A valine sits exposed on a helix of the methylated-DNA-[protein]-cysteine S-methyltransferase DNA binding domain-containing protein, offering a small greasy knob right beside a charged glutamate. This protein is our target, and the binder is a 120-residue nanobody. Every structure and outcome described here comes from computation, not from measurement.

The target sequence: MKSWNDRLSTPGINGVKPTPRTMADVVEGQPMLVPTARQVDDFIRSIPEGIDMDVRALRTALAVEHGAEVTCPVTIGYHLRTVAEAANEDLQRGMALSDVAPFWRVLDAKTPTTKKLSFGAEFVAAQRKREGLKP

The starting nanobody: QGQLVESGGGLVQPGGSLRLSCADAGDNFDNSVLAWYRQAPGKERELVARIISGSMPKYADFVKGRFTISRDNAKSTLYLQMNSLKPEDTAMYYCARFTARPYEPSKSYWGQGTRVTVSA

Residues are numbered sequentially along each chain, not by an antibody scheme. The knob is target Val64, surrounded at the start by binder Val33, Leu47, Arg50 and Phe98. Next door, target Glu65 forms salt bridges with Arg50 and Lys58 in the binder's CDR2 loop. Each mutant is compared with the template, the best design so far.

What do Y103G and K107R, both in CDR3, do to the starting design?

Result: a large predicted gain, and this mutant becomes the template. Binder position 103 has no steady target contact before or after, while Arg107 grazes target Gln30 and Glu69, where the lysine made no lasting contact. The clearer change is in the neighbors: binder Ser106 adds a hydrogen bond to target Asp25, and binder Ser108 now bonds to target Glu69 through backbone and side chain. The loop may be settling better, though neither mutation can claim the credit alone.

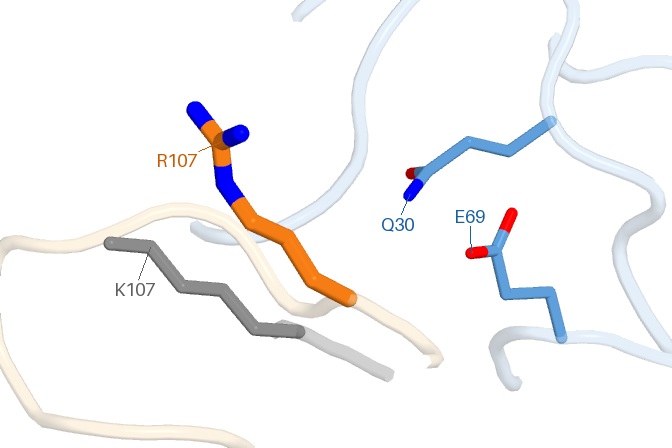
K107R near target Gln30 and Glu69, with the old side chain in gray, the new one in orange and target residues in blue. In every panel, a dashed line is a polar contact in that particular model; some don't hold up in repeat predictions, and the text doesn't count them.

How about R50Y in CDR2 with S106R in CDR3?

Result: predicted affinity falls sharply. Binder Tyr50 lies against the target helix and hydrogen bonds to its Glu65, but the salt bridges from binder Arg50 and Lys58 both disappear. Binder Arg106 keeps the backbone bonds and reaches target Glu69 and Val70, while giving up the serine's side-chain bond to target Asp25. The added packing seems a poor trade for these polar pairings.

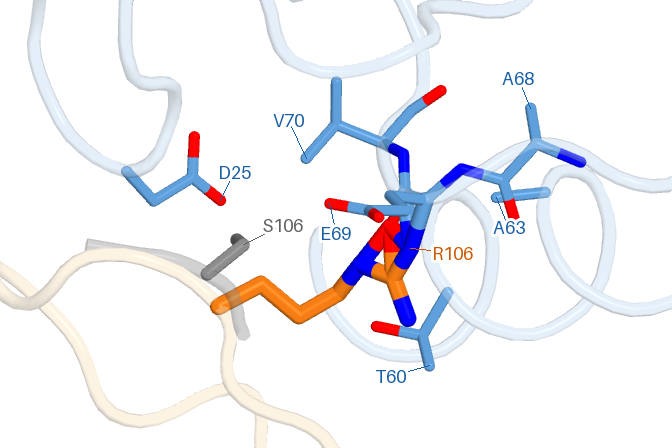
S106R among target Asp25, Thr60, Glu69 and Val70.

What happens with P105K and R107S in CDR3?

Result: this mutant is less likely to bind, by the model. Binder Lys105 keeps the proline's contact with target Val27 and adds a hydrogen bond to the backbone of target Ala24. Binder Ser107 no longer reaches target Glu69, and neighboring Ser108 loses its backbone bond and packing there. A looser hold on that glutamate could explain the drop.

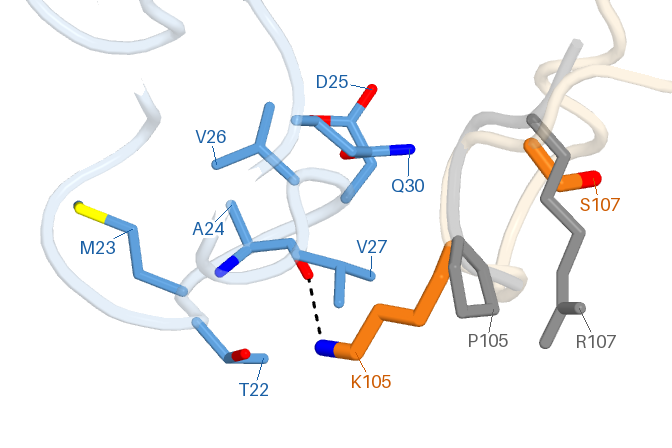
P105K and R107S with target Ala24, Asp25, Val27 and Gln30.

What if CDR1 and CDR2 each take an aromatic, with V33W and M56Y?

Result: a large predicted loss. In the template, binder Val33 rests on target Thr60 and Val64, and binder Met56 on target Ile47, Pro48 and Met53. The mutant cannot be placed reliably, so its contacts are unknown. Tryptophan may be too bulky against the helix, but the tyrosine could also contribute.

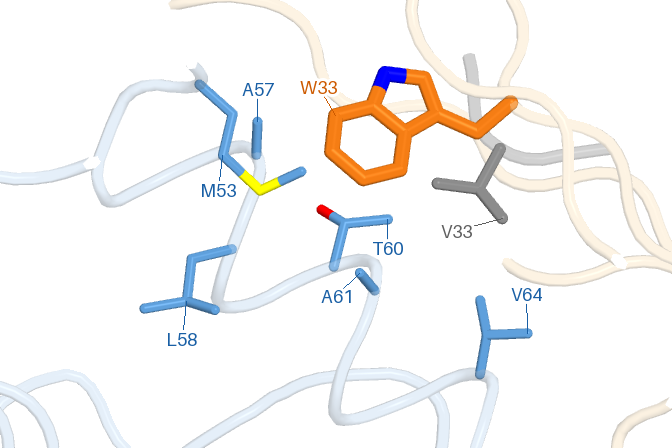
V33W beside target Ala57, Thr60, Ala61 and Val64.

How do the CDR3 mutations A100S and R107L fare?

Result: predicted affinity falls. Binder Ser100 gains a hydrogen bond to target Arg56, which the alanine only brushed. However, binder Leu107 loses the arginine's light contact with target Glu69, and binder Val33 slips off target Val64. Removing a positive charge near the glutamate may cost more than the new bond returns.

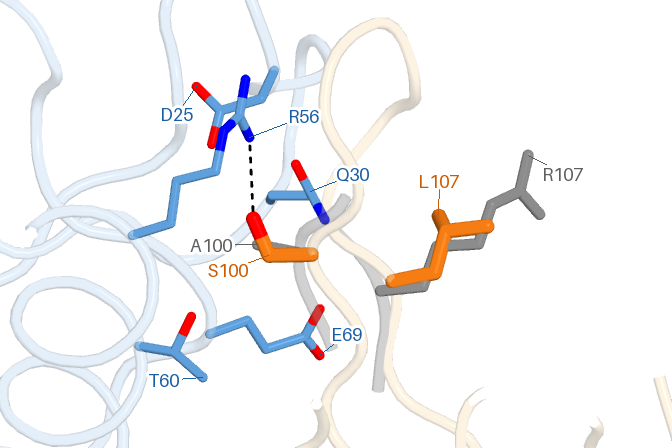
A100S and R107L with target Gln30, Arg56 and Glu69.

And F98Y with R107P, in the same loop?

Result: by the model, the mutant is far less likely to bind. Binder Phe98 normally sits against target Val64 and Glu69, with binder Arg107 at the interface's edge. No dependable structure emerges for the mutant complex. An added hydroxyl might disturb the ring's packing, or proline might distort the backbone between the hydrogen-bonding serines.

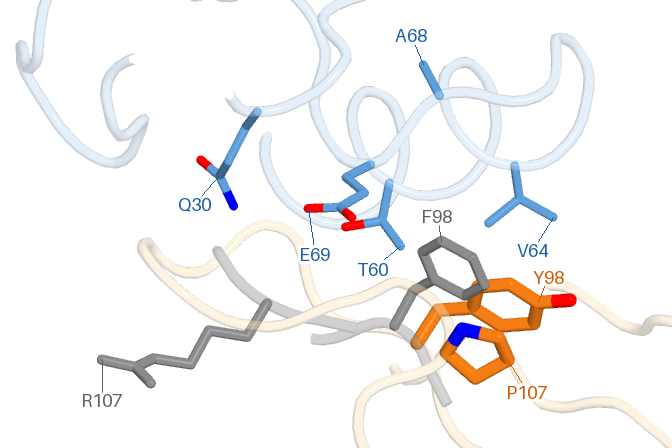
F98Y and R107P with target Gln30, Thr60, Val64 and Glu69.

What comes of changing those CDR3 serines, with S106G and S108T?

Result: the predicted loss is large. Binder Gly106 keeps its backbone bond to target Gln30 but lets go of target Asp25. Binder Thr108 preserves the hydrogen bonds to target Glu69, though not the packing. Glycine has no hydroxyl and makes a loop more flexible, a plausible cause, although the threonine's share is unknown.

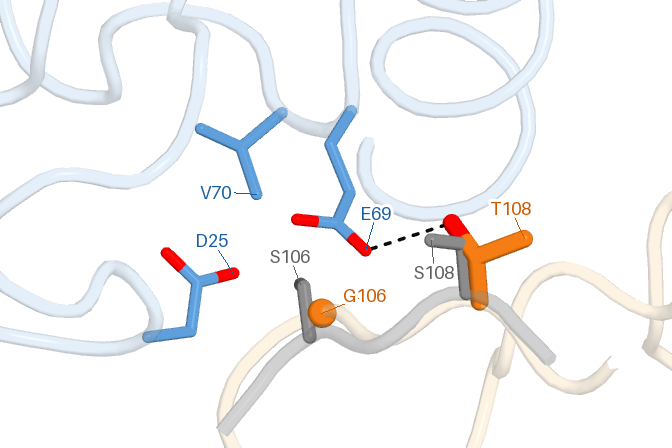
S106G and S108T with target Asp25, Glu69 and Val70.

Where do A100K and P102N, also in CDR3, take the design?

Result: predicted affinity falls steeply. Binder Lys100 only skims target Arg56, much as the alanine did, and binder Asn102 loses the proline's faint contact with it. These small changes do not explain the outcome. A positive charge near that arginine and a less rigid loop are both possible reasons.

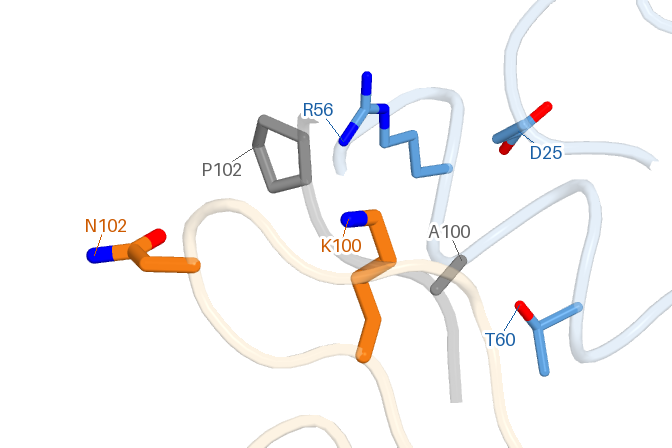
A100K and P102N near target Asp25, Arg56 and Thr60.

What do S53V and M56F do in CDR2?

Result: predicted affinity holds about level, and the template stays. Binder position 53 has no steady target contact as either residue. Binder Phe56 covers target Ile47, Pro48 and Met53, as the methionine did, and adds target Ser46, so this nonpolar patch appears to accept a ring. Binder Val33 leaves target Val64 here too, suggesting that this slip need not be costly.

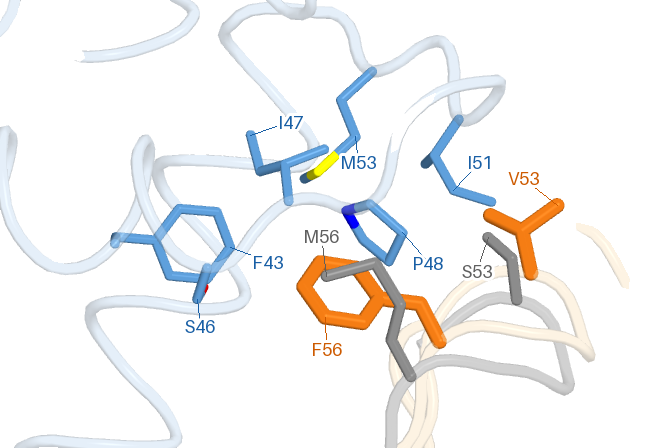
M56F and S53V with target Phe43, Ser46, Ile47, Pro48 and Met53.

What about two histidines in CDR3, E104H and S108H?

Result: a large predicted loss. Binder His104, like the glutamate before it, only grazes the target around Asp25. Binder His108 still touches target Glu69, but replaces the serine's hydrogen bonds with a bond to that residue's backbone. Binder Ser106 also loses its side-chain bond to target Asp25, so a larger residue at 108 may be unsettling the network.

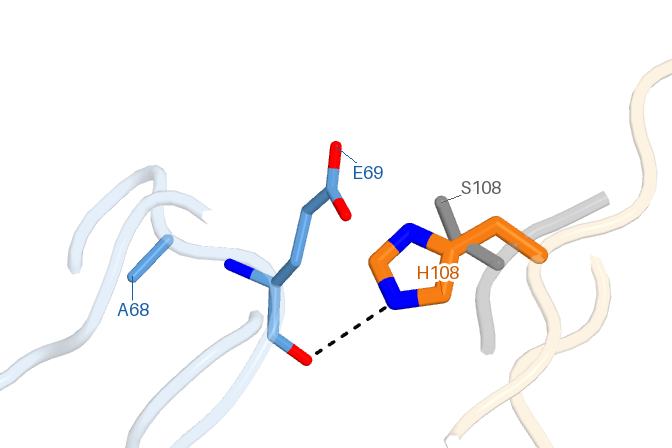
S108H beside target Ala68 and Glu69.

How does CDR3 respond to P102R and S106N?

Result: binding becomes much less likely, by the model. Where the proline lightly touched target Arg56, binder Arg102 brings a like charge close. Binder Asn106 keeps the backbone pairing with target Asp25 and meets target Val70, but loses the serine's other hydrogen bonds. Those from binder Ser108 to target Glu69 go too. Repulsion and lost bonds could both contribute.

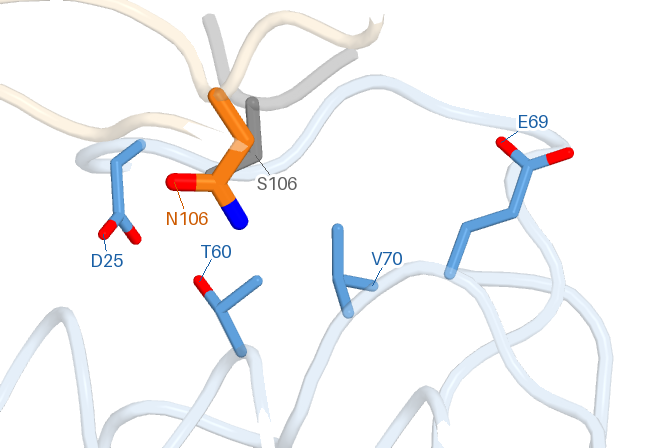
S106N among target Asp25, Thr60, Glu69 and Val70.

What is the effect of F29S and L34R in CDR1?

Result: predicted affinity falls. Neither position steadily touches the target before or after, yet binder Ser108 loses its hydrogen bonds to target Glu69. The effect is presumably indirect: hydrophobic residues here often support a nanobody's fold, and polar replacements may shift its loops.

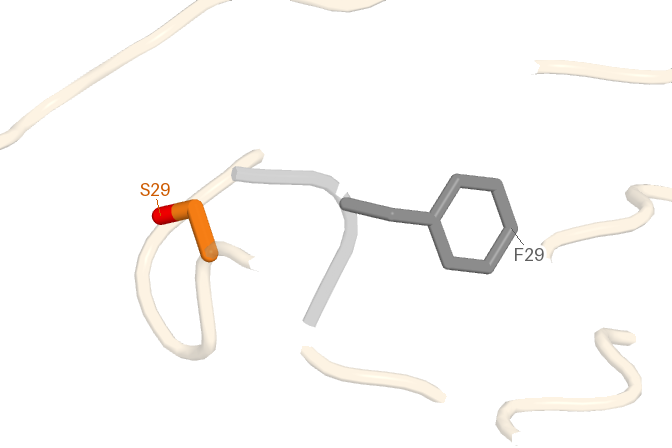
F29S, with the old binder laid onto the new pose and no target residue near enough to draw.

And N28V in CDR1 with P102S in CDR3?

Result: the pair gives a predicted loss. Binder position 28 makes no steady contact either way, and binder Ser102 brushes target Arg56 as the proline did. Farther along, binder Ser108 loses its backbone bond and packing with target Glu69. Proline's stiffness may help shape CDR3, though this pair does not isolate it.

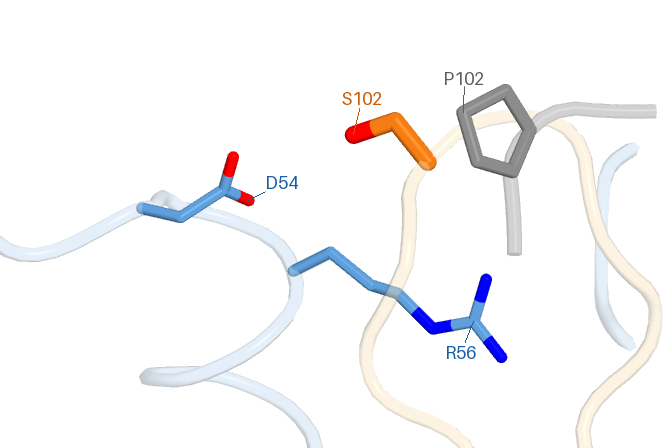
P102S near target Asp54 and Arg56.

What happens when M56F in CDR2 is paired with E104H in CDR3?

Result: predicted affinity rises, and this mutant becomes the template. Binder Phe56 keeps the methionine's contacts and adds target Phe43 and Ser46, apparently filling the patch more fully. Binder His104 trades the glutamate's glancing contact with target Asp25 for a backbone hydrogen bond to target Arg56, and may also relieve repulsion between the acids. Each mutation appeared earlier with another partner and no predicted gain, so the credit belongs to the pair.

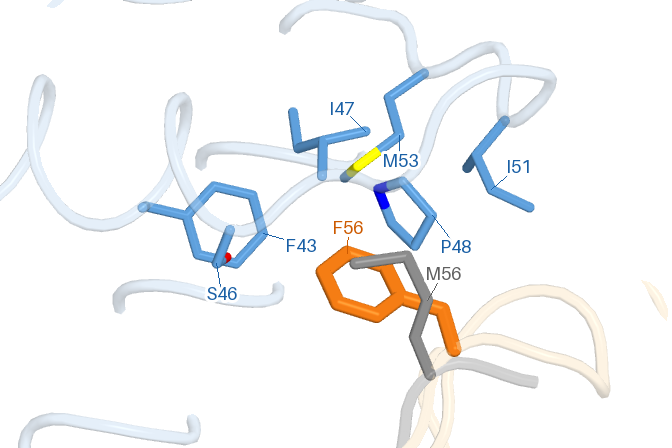
M56F with target Phe43, Ser46, Ile47, Pro48 and Met53.

What do F56T in CDR2 and S108N in CDR3 do to this template?

Result: a steep fall in predicted affinity. The mutations replace both the binder's ring on the nonpolar patch and its serine bonded to target Glu69. The mutant's placement is too uncertain to read new contacts. Threonine is probably too small to cover the patch, and asparagine may not match the serine's geometry.

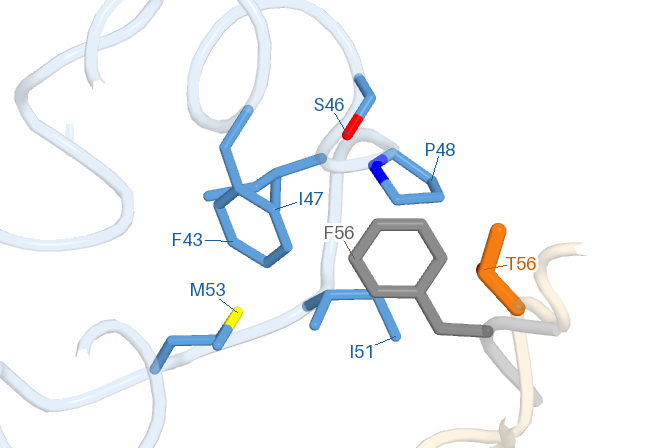
F56T, with the mutant laid onto the earlier design's pose, near target Phe43, Ile47, Pro48 and Met53.

The best design overall carries Y103G, K107R, M56F and E104H. Its modelled interface is confident, and its predicted gain over the start is large.

Its sequence: QGQLVESGGGLVQPGGSLRLSCADAGDNFDNSVLAWYRQAPGKERELVARIISGSFPKYADFVKGRFTISRDNAKSTLYLQMNSLKPEDTAMYYCARFTARPGHPSRSYWGQGTRVTVSA

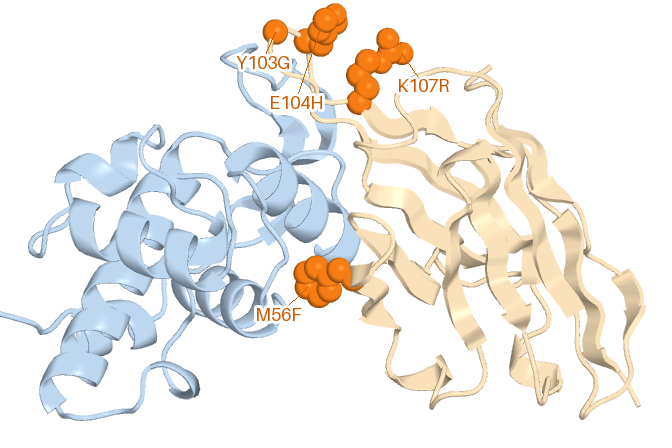
The whole final complex, with the target in pale blue, the binder in pale orange and side chains that differ from the start as orange spheres.

On the target's helix, the predictions favor compact nonpolar packing around Val64, supplied by binder Val33, Leu47 and Phe98, and positive partners for target Glu65, supplied by binder Arg50 and Lys58. The target patch of Phe43, Ile47, Pro48 and Met53 suits hydrophobic side chains: binder Ile52, and methionine or phenylalanine at binder position 56. The best combination pairs that phenylalanine with binder His104, whose backbone bonds to target Arg56.

In CDR3, the predictions favor small hydrogen-bonding residues, with binder Ser106 facing target Asp25 and Gln30, and binder Ser108 facing target Glu69. The preferred loop around them holds Pro102, Gly103, Pro105 and Arg107. Because the mutations came in pairs, the cautions are inferences: avoid replacing those serines, giving up the salt bridges, adding bulk at binder position 33, putting positive charge beside target Arg56, or making the hydrophobic residues of CDR1 polar.